# Designing a minibinder against a DUF177 domain protein

The target was a DUF177 domain-containing protein from Candidatus Amoebophilus, or possibly a single domain of that protein.

Target sequence: MIKLHEMVIQVPRTDTGSSQEVYQLDDTFFKLFEGNLLETGKLNVNIKLDKTPRHIQLLFSIQGEIELSCDRTLEPFNYPINIERVVHFKIGDEDKELDMDLYMIERQASSIQVAQHIYDFVNLSIPMKRLHPRFADEEEDID

Starting 73-residue minibinder: GITFKDILDNAIDFFMRLVKKNGGKVSFEKLAEPAFRLFRYRTYDWLKAGGKDAEPIDKELFEKILREELASQ

Modelled complex:
């Protein structure tokens, strides 16, 4: 069973470098988040870290399926996930969020926690209306 | 198209689903946090795509809105 503190990507000690992490996540991942809405899914996550002297970039690639409940009938259905998102870190004097996809990270940091980012990006991929595919045409009402 | 109100309503709905699922076993703050993150991410993406007329809603105001929603149920 994977644990949150184990979901990190290493930051190279050199001024430049790269790292990669691969996770195969299942239902146990969603259970790590208290108050989570998602319970069932299988995700393949690839995270690429690229470091320069002043900047770190993480590229998240997440593929798989999650189970959603239809808002109309409550029946479960599988929803495909295929996400690429980038997060940027400026290397500076403290850890803090500067914008939604931009952070500052301490110069001496050895690793970056990635679990929350994965969870957030999966939640973002969930459609605002959760309908079984057989109702797809009804979602396309006039705007 | 998607409006700012649609984004806010979606985040409130996400929160209400969390409340229903957890039956009061998880604190308000712990359920509000993921809803607020979802709201911020969707607003950010929407603004970058050309969205207009966003209201500045910080964490305190968002939580007030959520508490009012709970009280109305």
């Amino acid at each position: 069973m994977i644990k949150l503190h184990e979901m990190v990507i290493q930051v190279p000690r050199t001024d430049t470098g790269s790292s990669q992490e691969v996770y195969q996540l299942d239902d146990t991942f969603f259970k790590l988040f208290e108050g989570n809405l998602l319970e069932t899914g299988k995700l393949n996550v690839n995270i690429k870290l690229d470091k320069t002297p002043r900047h770190i970039q993480l590229l998240f690639s997440i593929q798989g399926e999650i189970e959603l409940s239809c808002d109309r009938t409550l029946e479960p259905f599988n929803y495909p996930i295929n996400i690429e998102r980038v997060v940027h870190f400026k290397i500076g004097d403290e850890d803090k969020e500067l914008d939604m996809d931009l952070y500052m990270i301490e110069r001496q940091a050895s690793s970056i926690q990635v679990a929350q980012h994965i969870y957030d990006f999966v939640n973002l991929s969930i459609p605002m209306k959760r309908l079984h595919p057989r109702f797809a045409d009804e979602e396309e009402d006039i705007d | 198209g998607i409006t700012f109100k649609d984004i806010l309503d979606n985040a409130i709905d996400f929160f209400m689903r969390l409340v229903k699922k957890n039956g009061g076993k998880v604190s308000f703050e712990k359920l509000a946090e993921p809803a607020f993150r979802l709201f911020r991410y969707r607003t950010y993406d929407w603004l970058k795509a050309g969205g207009k007329d966003a209201e500045p809603i910080d964490k305190e105001l968002f939580e007030k809105i959520l508490r009012e929603e709970l009280a109305s149920q």

The site on the target included a loop from Glu34 to Glu39, an acidic stretch around Met100, and a helix carrying Asp120 and Leu124 that led into a loop at Met128. The binder faced it mainly with its first two helices. All structures and binding changes described here were computational predictions, not experimental observations. Each mutant was made from, and compared with, the best design up to that point, called the working design.

## 1. Asp45Glu

Asp45Glu, in the binder's second helix, was predicted to be harmful. Aspartate formed a salt bridge with target Arg85, and the longer glutamate kept it. Elsewhere, binder Tyr44 gained contact with target Asp99, while binder Val26 left target Glu34. These shifts did not clearly explain the result.

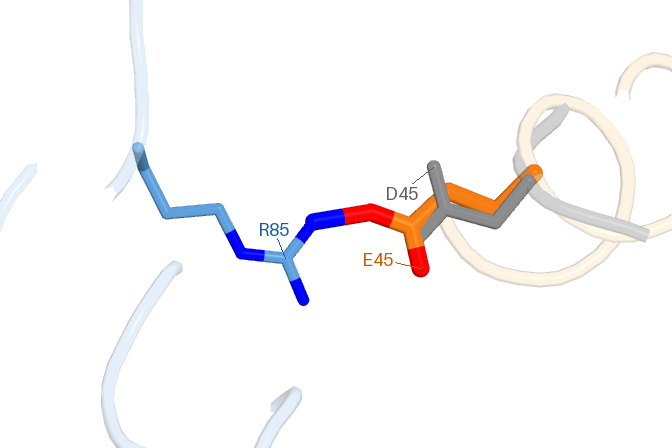
Asp45Glu beside target Arg85, with the old side chain in gray, the new one in orange and target residues in blue. Each close-up shows one of several predicted models, with close polar atoms joined by dashes; the text goes by what most predictions agree on, which may be fewer bonds.

## 2. Asn10Met

In the first helix, Asn10Met was predicted to be harmless but no improvement. Both side chains rested against target Met128, so the more hydrophobic residue found no new partner. Asn10 stayed.

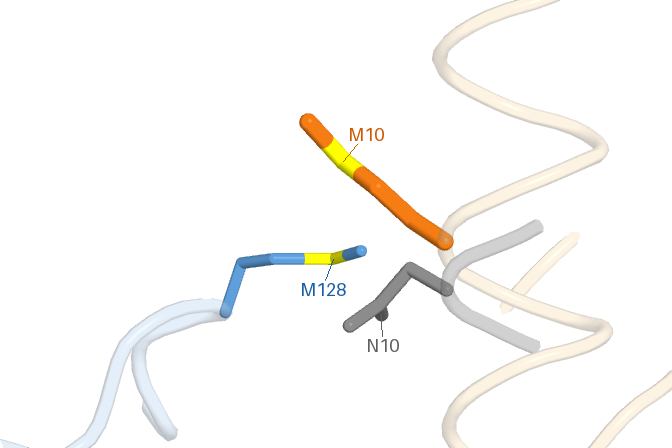
Asn10Met near target Met128.

## 3. Leu38Ile

Leu38Ile was expected to leave affinity about the same. Leucine, in the second helix, touched target Leu124, and isoleucine touched both Leu124 and Asn123. This hydrophobic contact apparently tolerated either shape, and Leu38 was retained.

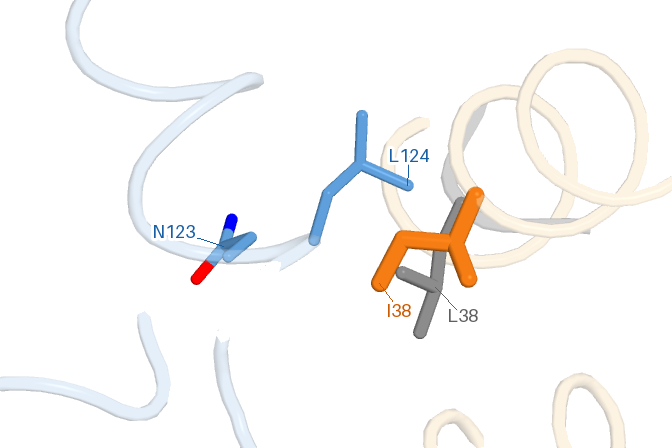
Leu38Ile with target Asn123 and Leu124.

## 4. Phe14Thr, Lys21Ile, Arg40Leu and Arg42Ile

Together, Phe14Thr, Lys21Ile, Arg40Leu and Arg42Ile were expected to reduce affinity sharply. The mutant could not be placed reliably on the target.

In the first helix, Phe14 had lain against target Leu37 and Asn123, while Lys21 had hydrogen-bonded to target Asn36 and paired with Glu39. In the second, Arg40 had formed a salt bridge with target Glu97, and Arg42 had bonded to the backbone of target Ile126. Aliphatic side chains cannot supply such polar interactions, but no single edit could be blamed.

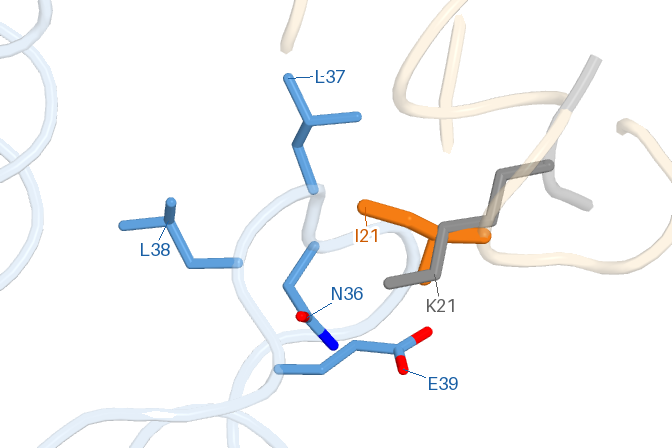
Lys21Ile, with the mutant overlaid on the earlier design's pose, near target Asn36, Leu37, Leu38 and Glu39.

## 5. Asn22Tyr

Asn22Tyr was expected to enhance affinity. Asparagine, in the first helix, only grazed target Gly35. Tyrosine settled against that glycine and hydrogen-bonded to the backbone of target Asn36. Glycine leaves the main chain exposed, which probably suited a long, flat side chain with a polar tip. Binder Asn10 also gained a backbone bond to target Met128. This mutant became the working design.

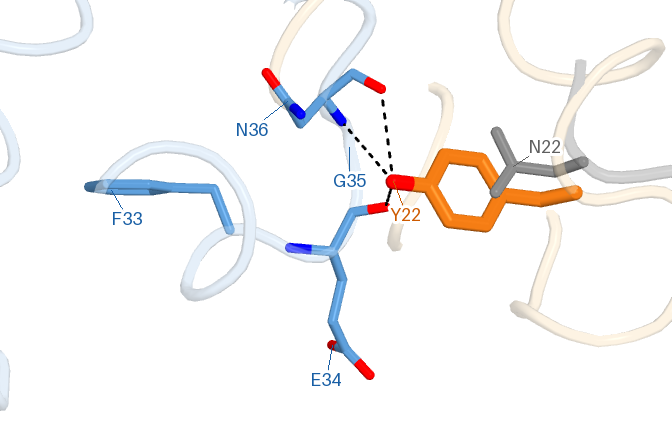
Asn22Tyr beside the target loop from Phe33 to Asn36.

## 6. Tyr41Arg

The prediction for Tyr41Arg, in the second helix, was harmful. Tyrosine sat among target Met100, Asp120, Phe121 and Leu124 and bonded to the Met100 backbone. Arginine made salt bridges with target Asp101 and Asp120, but gave up Phe121 and the backbone bond. Binder Asn10 and Tyr44 also lost hydrogen bonds to the target. In this setting, the new charge pairs apparently did not cover the losses.

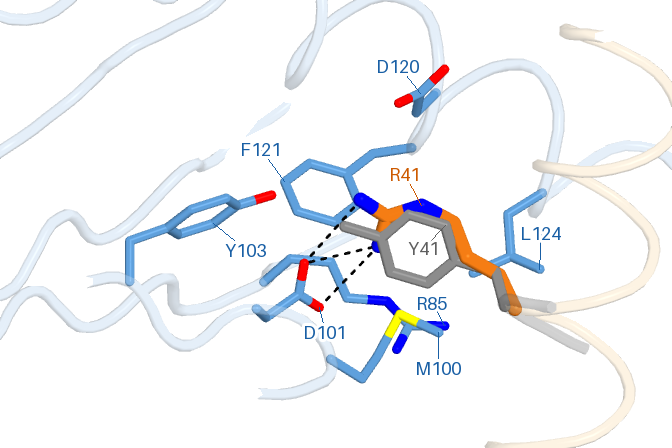
Tyr41Arg among target residues including Met100, Asp101, Asp120, Phe121 and Leu124.

## 7. Asp45Pro

A large drop in affinity was expected from Asp45Pro. The salt bridge to target Arg85 disappeared, and proline merely brushed target Met100. Neighbouring binder Tyr44 lost its hold on target Asp101. Proline lacks a backbone amide hydrogen, so it may have distorted the helix as well as removing the charge.

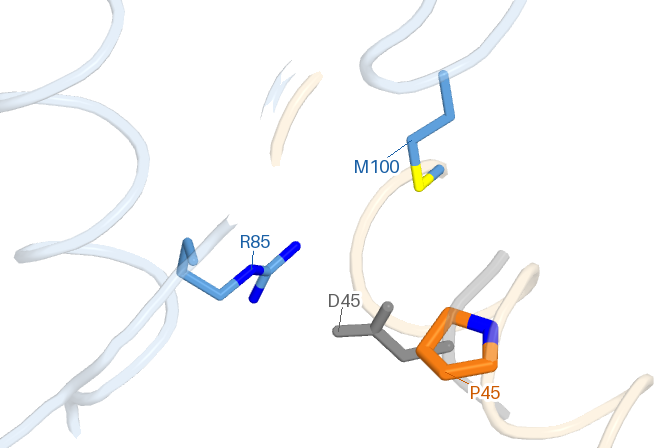
Asp45Pro with target Arg85 and Met100.

## 8. Arg40Ile

Arg40Ile was predicted to be very harmful, and no dependable complex emerged. Arginine had both paired with target Glu97 and leaned on Met100. Isoleucine offers only a short hydrophobic surface, so the missing charge and reach were plausible causes.

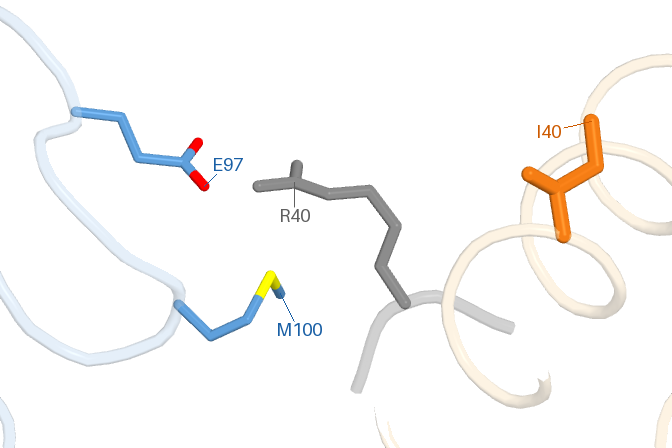
Arg40Ile, with the mutant overlaid on the earlier design's pose, near target Glu97 and Met100.

## 9. Arg42Tyr

With Arg42Tyr, affinity was expected to fall steeply, and the binder's placement became uncertain. Arginine had run along target Leu124 and Met128 and donated a hydrogen bond to the Ile126 backbone. A rigid ring probably could not reproduce that combination of flexible packing and bond geometry.

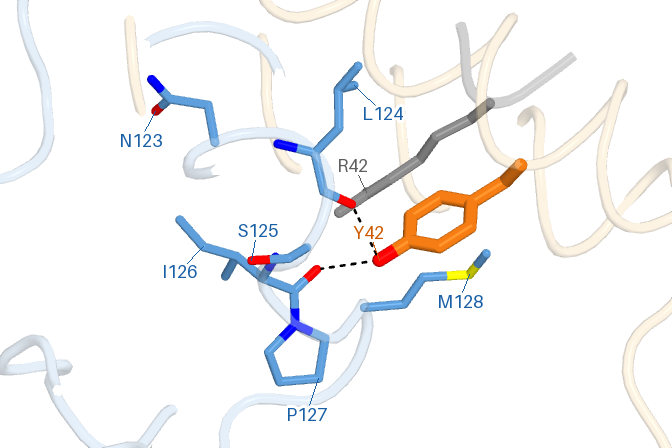
Arg42Tyr beside the target segment from Asn123 to Met128.

## 10. Arg40Tyr

Arg40Tyr was expected to reduce affinity greatly. Tyrosine kept the contact with target Met100 but lost the salt bridge to Glu97, and binder Phe14 came away from target Asn123. Together with the isoleucine mutant, this suggested that position 40 needed its positive charge, and that packing alone was insufficient.

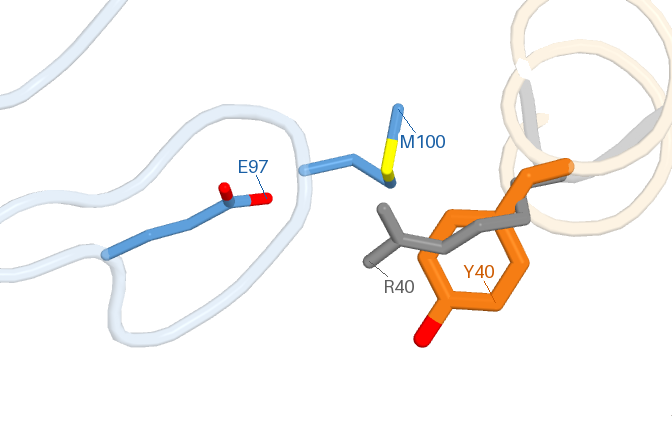
Arg40Tyr with target Glu97 and Met100.

## 11. Pro34Asn

Pro34Asn, in the second helix, was predicted to be helpful. Proline simply touched target Gly35, whereas asparagine hydrogen-bonded to the backbone of target Glu34 and Gly35 and contacted Asn36. A small amide seemed well matched to this exposed main chain, and removing proline may also have eased the helix. Although binder Lys30 lost its salt bridge to target Glu34, the mutant became the working design.

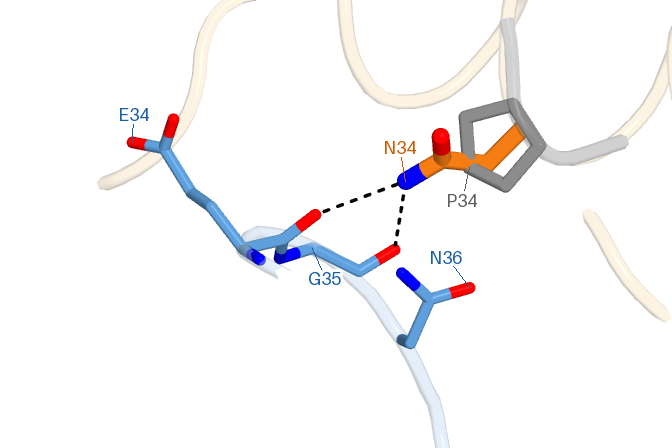
Pro34Asn against target Glu34, Gly35 and Asn36.

## 12. Tyr41Arg

Made again, now alongside Asn34, Tyr41Arg was predicted to be roughly neutral. Arginine once more traded target Phe121 and the Met100 backbone bond for salt bridges with Asp101 and Asp120, and it lay near the like-charged target Arg85. This time binder Tyr22 gained a backbone bond to target Gly35, and binder Arg42 gained contact with target Leu124. The value of the trade seemed to depend on the rest of the interface. Tyr41 stayed in the working design.

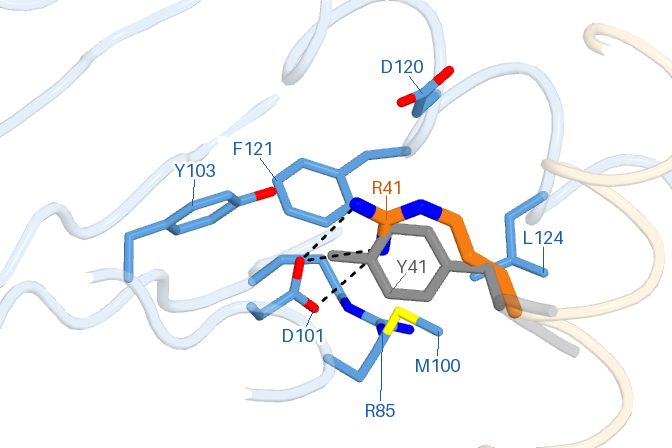
Tyr41Arg with target residues including Arg85, Met100, Asp101, Asp120 and Phe121.

## 13. Lys48Glu

Little change in affinity was expected from Lys48Glu, in the second helix. Lysine had paired with target Asp101, while glutamate found no lasting partner. Binder Tyr41 picked up a hydrogen bond to Asp101 as binder Tyr44 lost its own. The lysine's salt bridge appeared dispensable, but the edit brought no gain and was not kept.

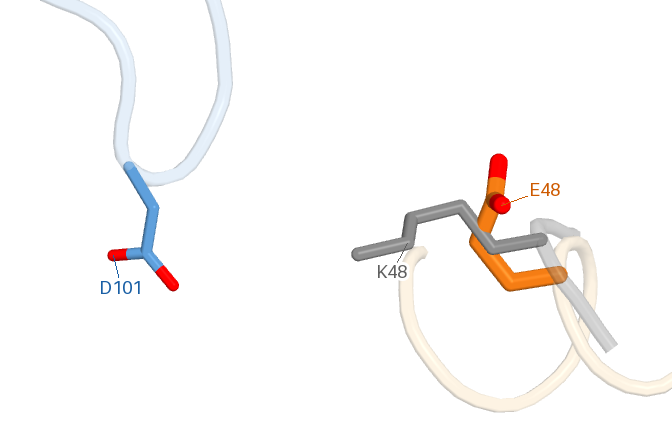
Lys48Glu near target Asp101.

## 14. Tyr41Glu

Tyr41Glu was predicted to be severely harmful, leaving no trustworthy binding arrangement. The edit removed the ring that had contacted target Met100, Phe121 and Leu124, and put a negative charge where target Asp101 and Asp120 lay close by. Repulsion was a likely contributor, since arginine also removed the ring yet fared much better.

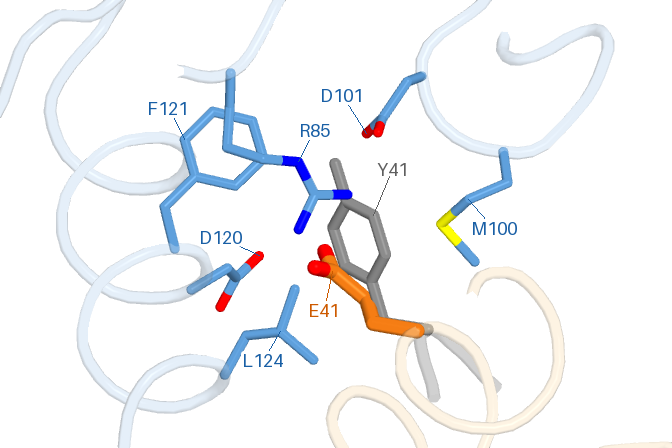
Tyr41Glu with target residues including Met100, Asp101, Asp120, Phe121 and Leu124.

## 15. Leu31Tyr

Leu31Tyr, in the second helix, was expected to reduce affinity. Leucine rested on target Gly35, but tyrosine made no consistent contact with the target, although binder Leu18 now reached that glycine. The larger ring may not have fitted the space that leucine filled.

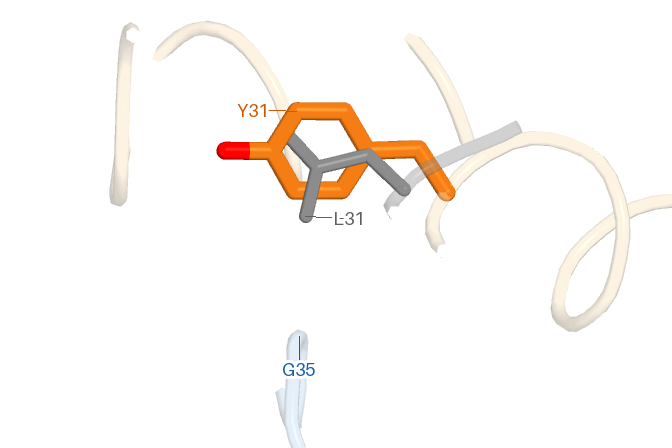
Leu31Tyr near target Gly35.

## 16. Phe14Leu, Arg17Lys, Tyr41Arg and Glu68Lys

The combination of Phe14Leu, Arg17Lys, Tyr41Arg and Glu68Lys was predicted to be helpful, and it became the working design.

Leu14 preserved the contact with target Leu37. Lys17, also in the first helix, kept both Leu37 and the salt bridge to target Asp71, without arginine's close approach to the positive target Arg130. Arg41 again paired with target Asp101 and Asp120, while binder Tyr22 gained a hydrogen bond to target Glu39. Position 68, in the third helix, had no stable target contact before or after.

Relief of charge repulsion may have helped, but the gain could not be assigned to one edit. Tyr41Arg had never been an improvement alone.

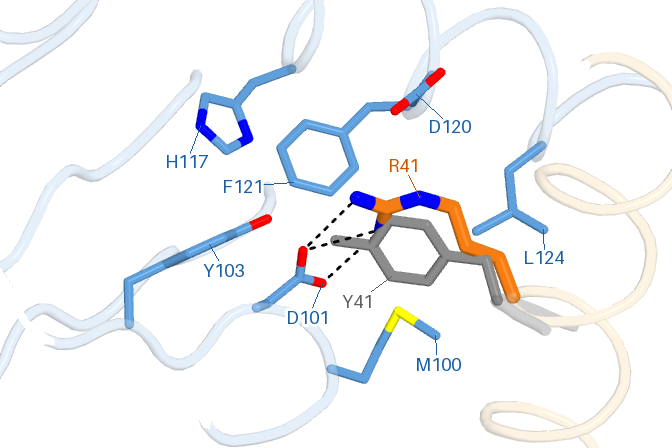
Tyr41Arg in the combined mutant, with target residues including Met100, Asp101, Asp120 and Leu124.

## The final design

Mutant 16 was the best overall, carrying Phe14Leu, Arg17Lys, Asn22Tyr, Pro34Asn, Tyr41Arg and Glu68Lys. It was predicted to bind far better than the starting design, with a confidently modelled interface.

Final sequence: GITFKDILDNAIDLFMKLVKKYGGKVSFEKLAENAFRLFRRRTYDWLKAGGKDAEPIDKELFEKILRKELASQ

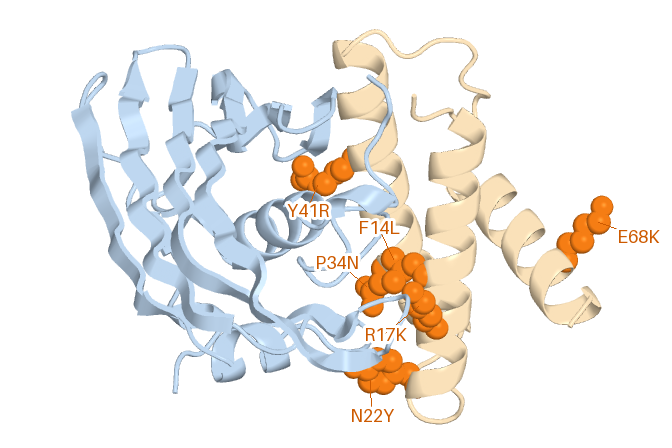
The final complex, with the target in pale blue, the binder in pale orange and side chains that differ from the start as orange spheres.

## What the predictions favored

At the target's Glu34 to Asn36 loop, the predictions favored side chains that could hydrogen-bond to exposed backbone: tyrosine at binder position 22 and asparagine at 34. Leucine suited position 31 better than tyrosine. Nearby, the best design covered target Leu37 with Leu14 and Leu18, and used Lys17 and Lys21 to meet target Asp71 and Glu39, although none of these was tested singly.

Along the binder's second helix, they favored Arg40 opposite target Glu97, Arg42 reaching the target Ile126 backbone, and aspartate at 45 opposite target Arg85. Position 38 accepted leucine or isoleucine. Position 41 needed a large side chain to cover target Met100 and Leu124, either tyrosine or, depending on the other edits, arginine. Positions 10 and 48 tolerated the changes tried.

The predictions argued most strongly against uncharged replacements at 40, tyrosine at 42, proline at 45 and a negative charge at 41. Even glutamate at 45 was disfavored, so preserving a salt bridge did not guarantee preserving predicted affinity.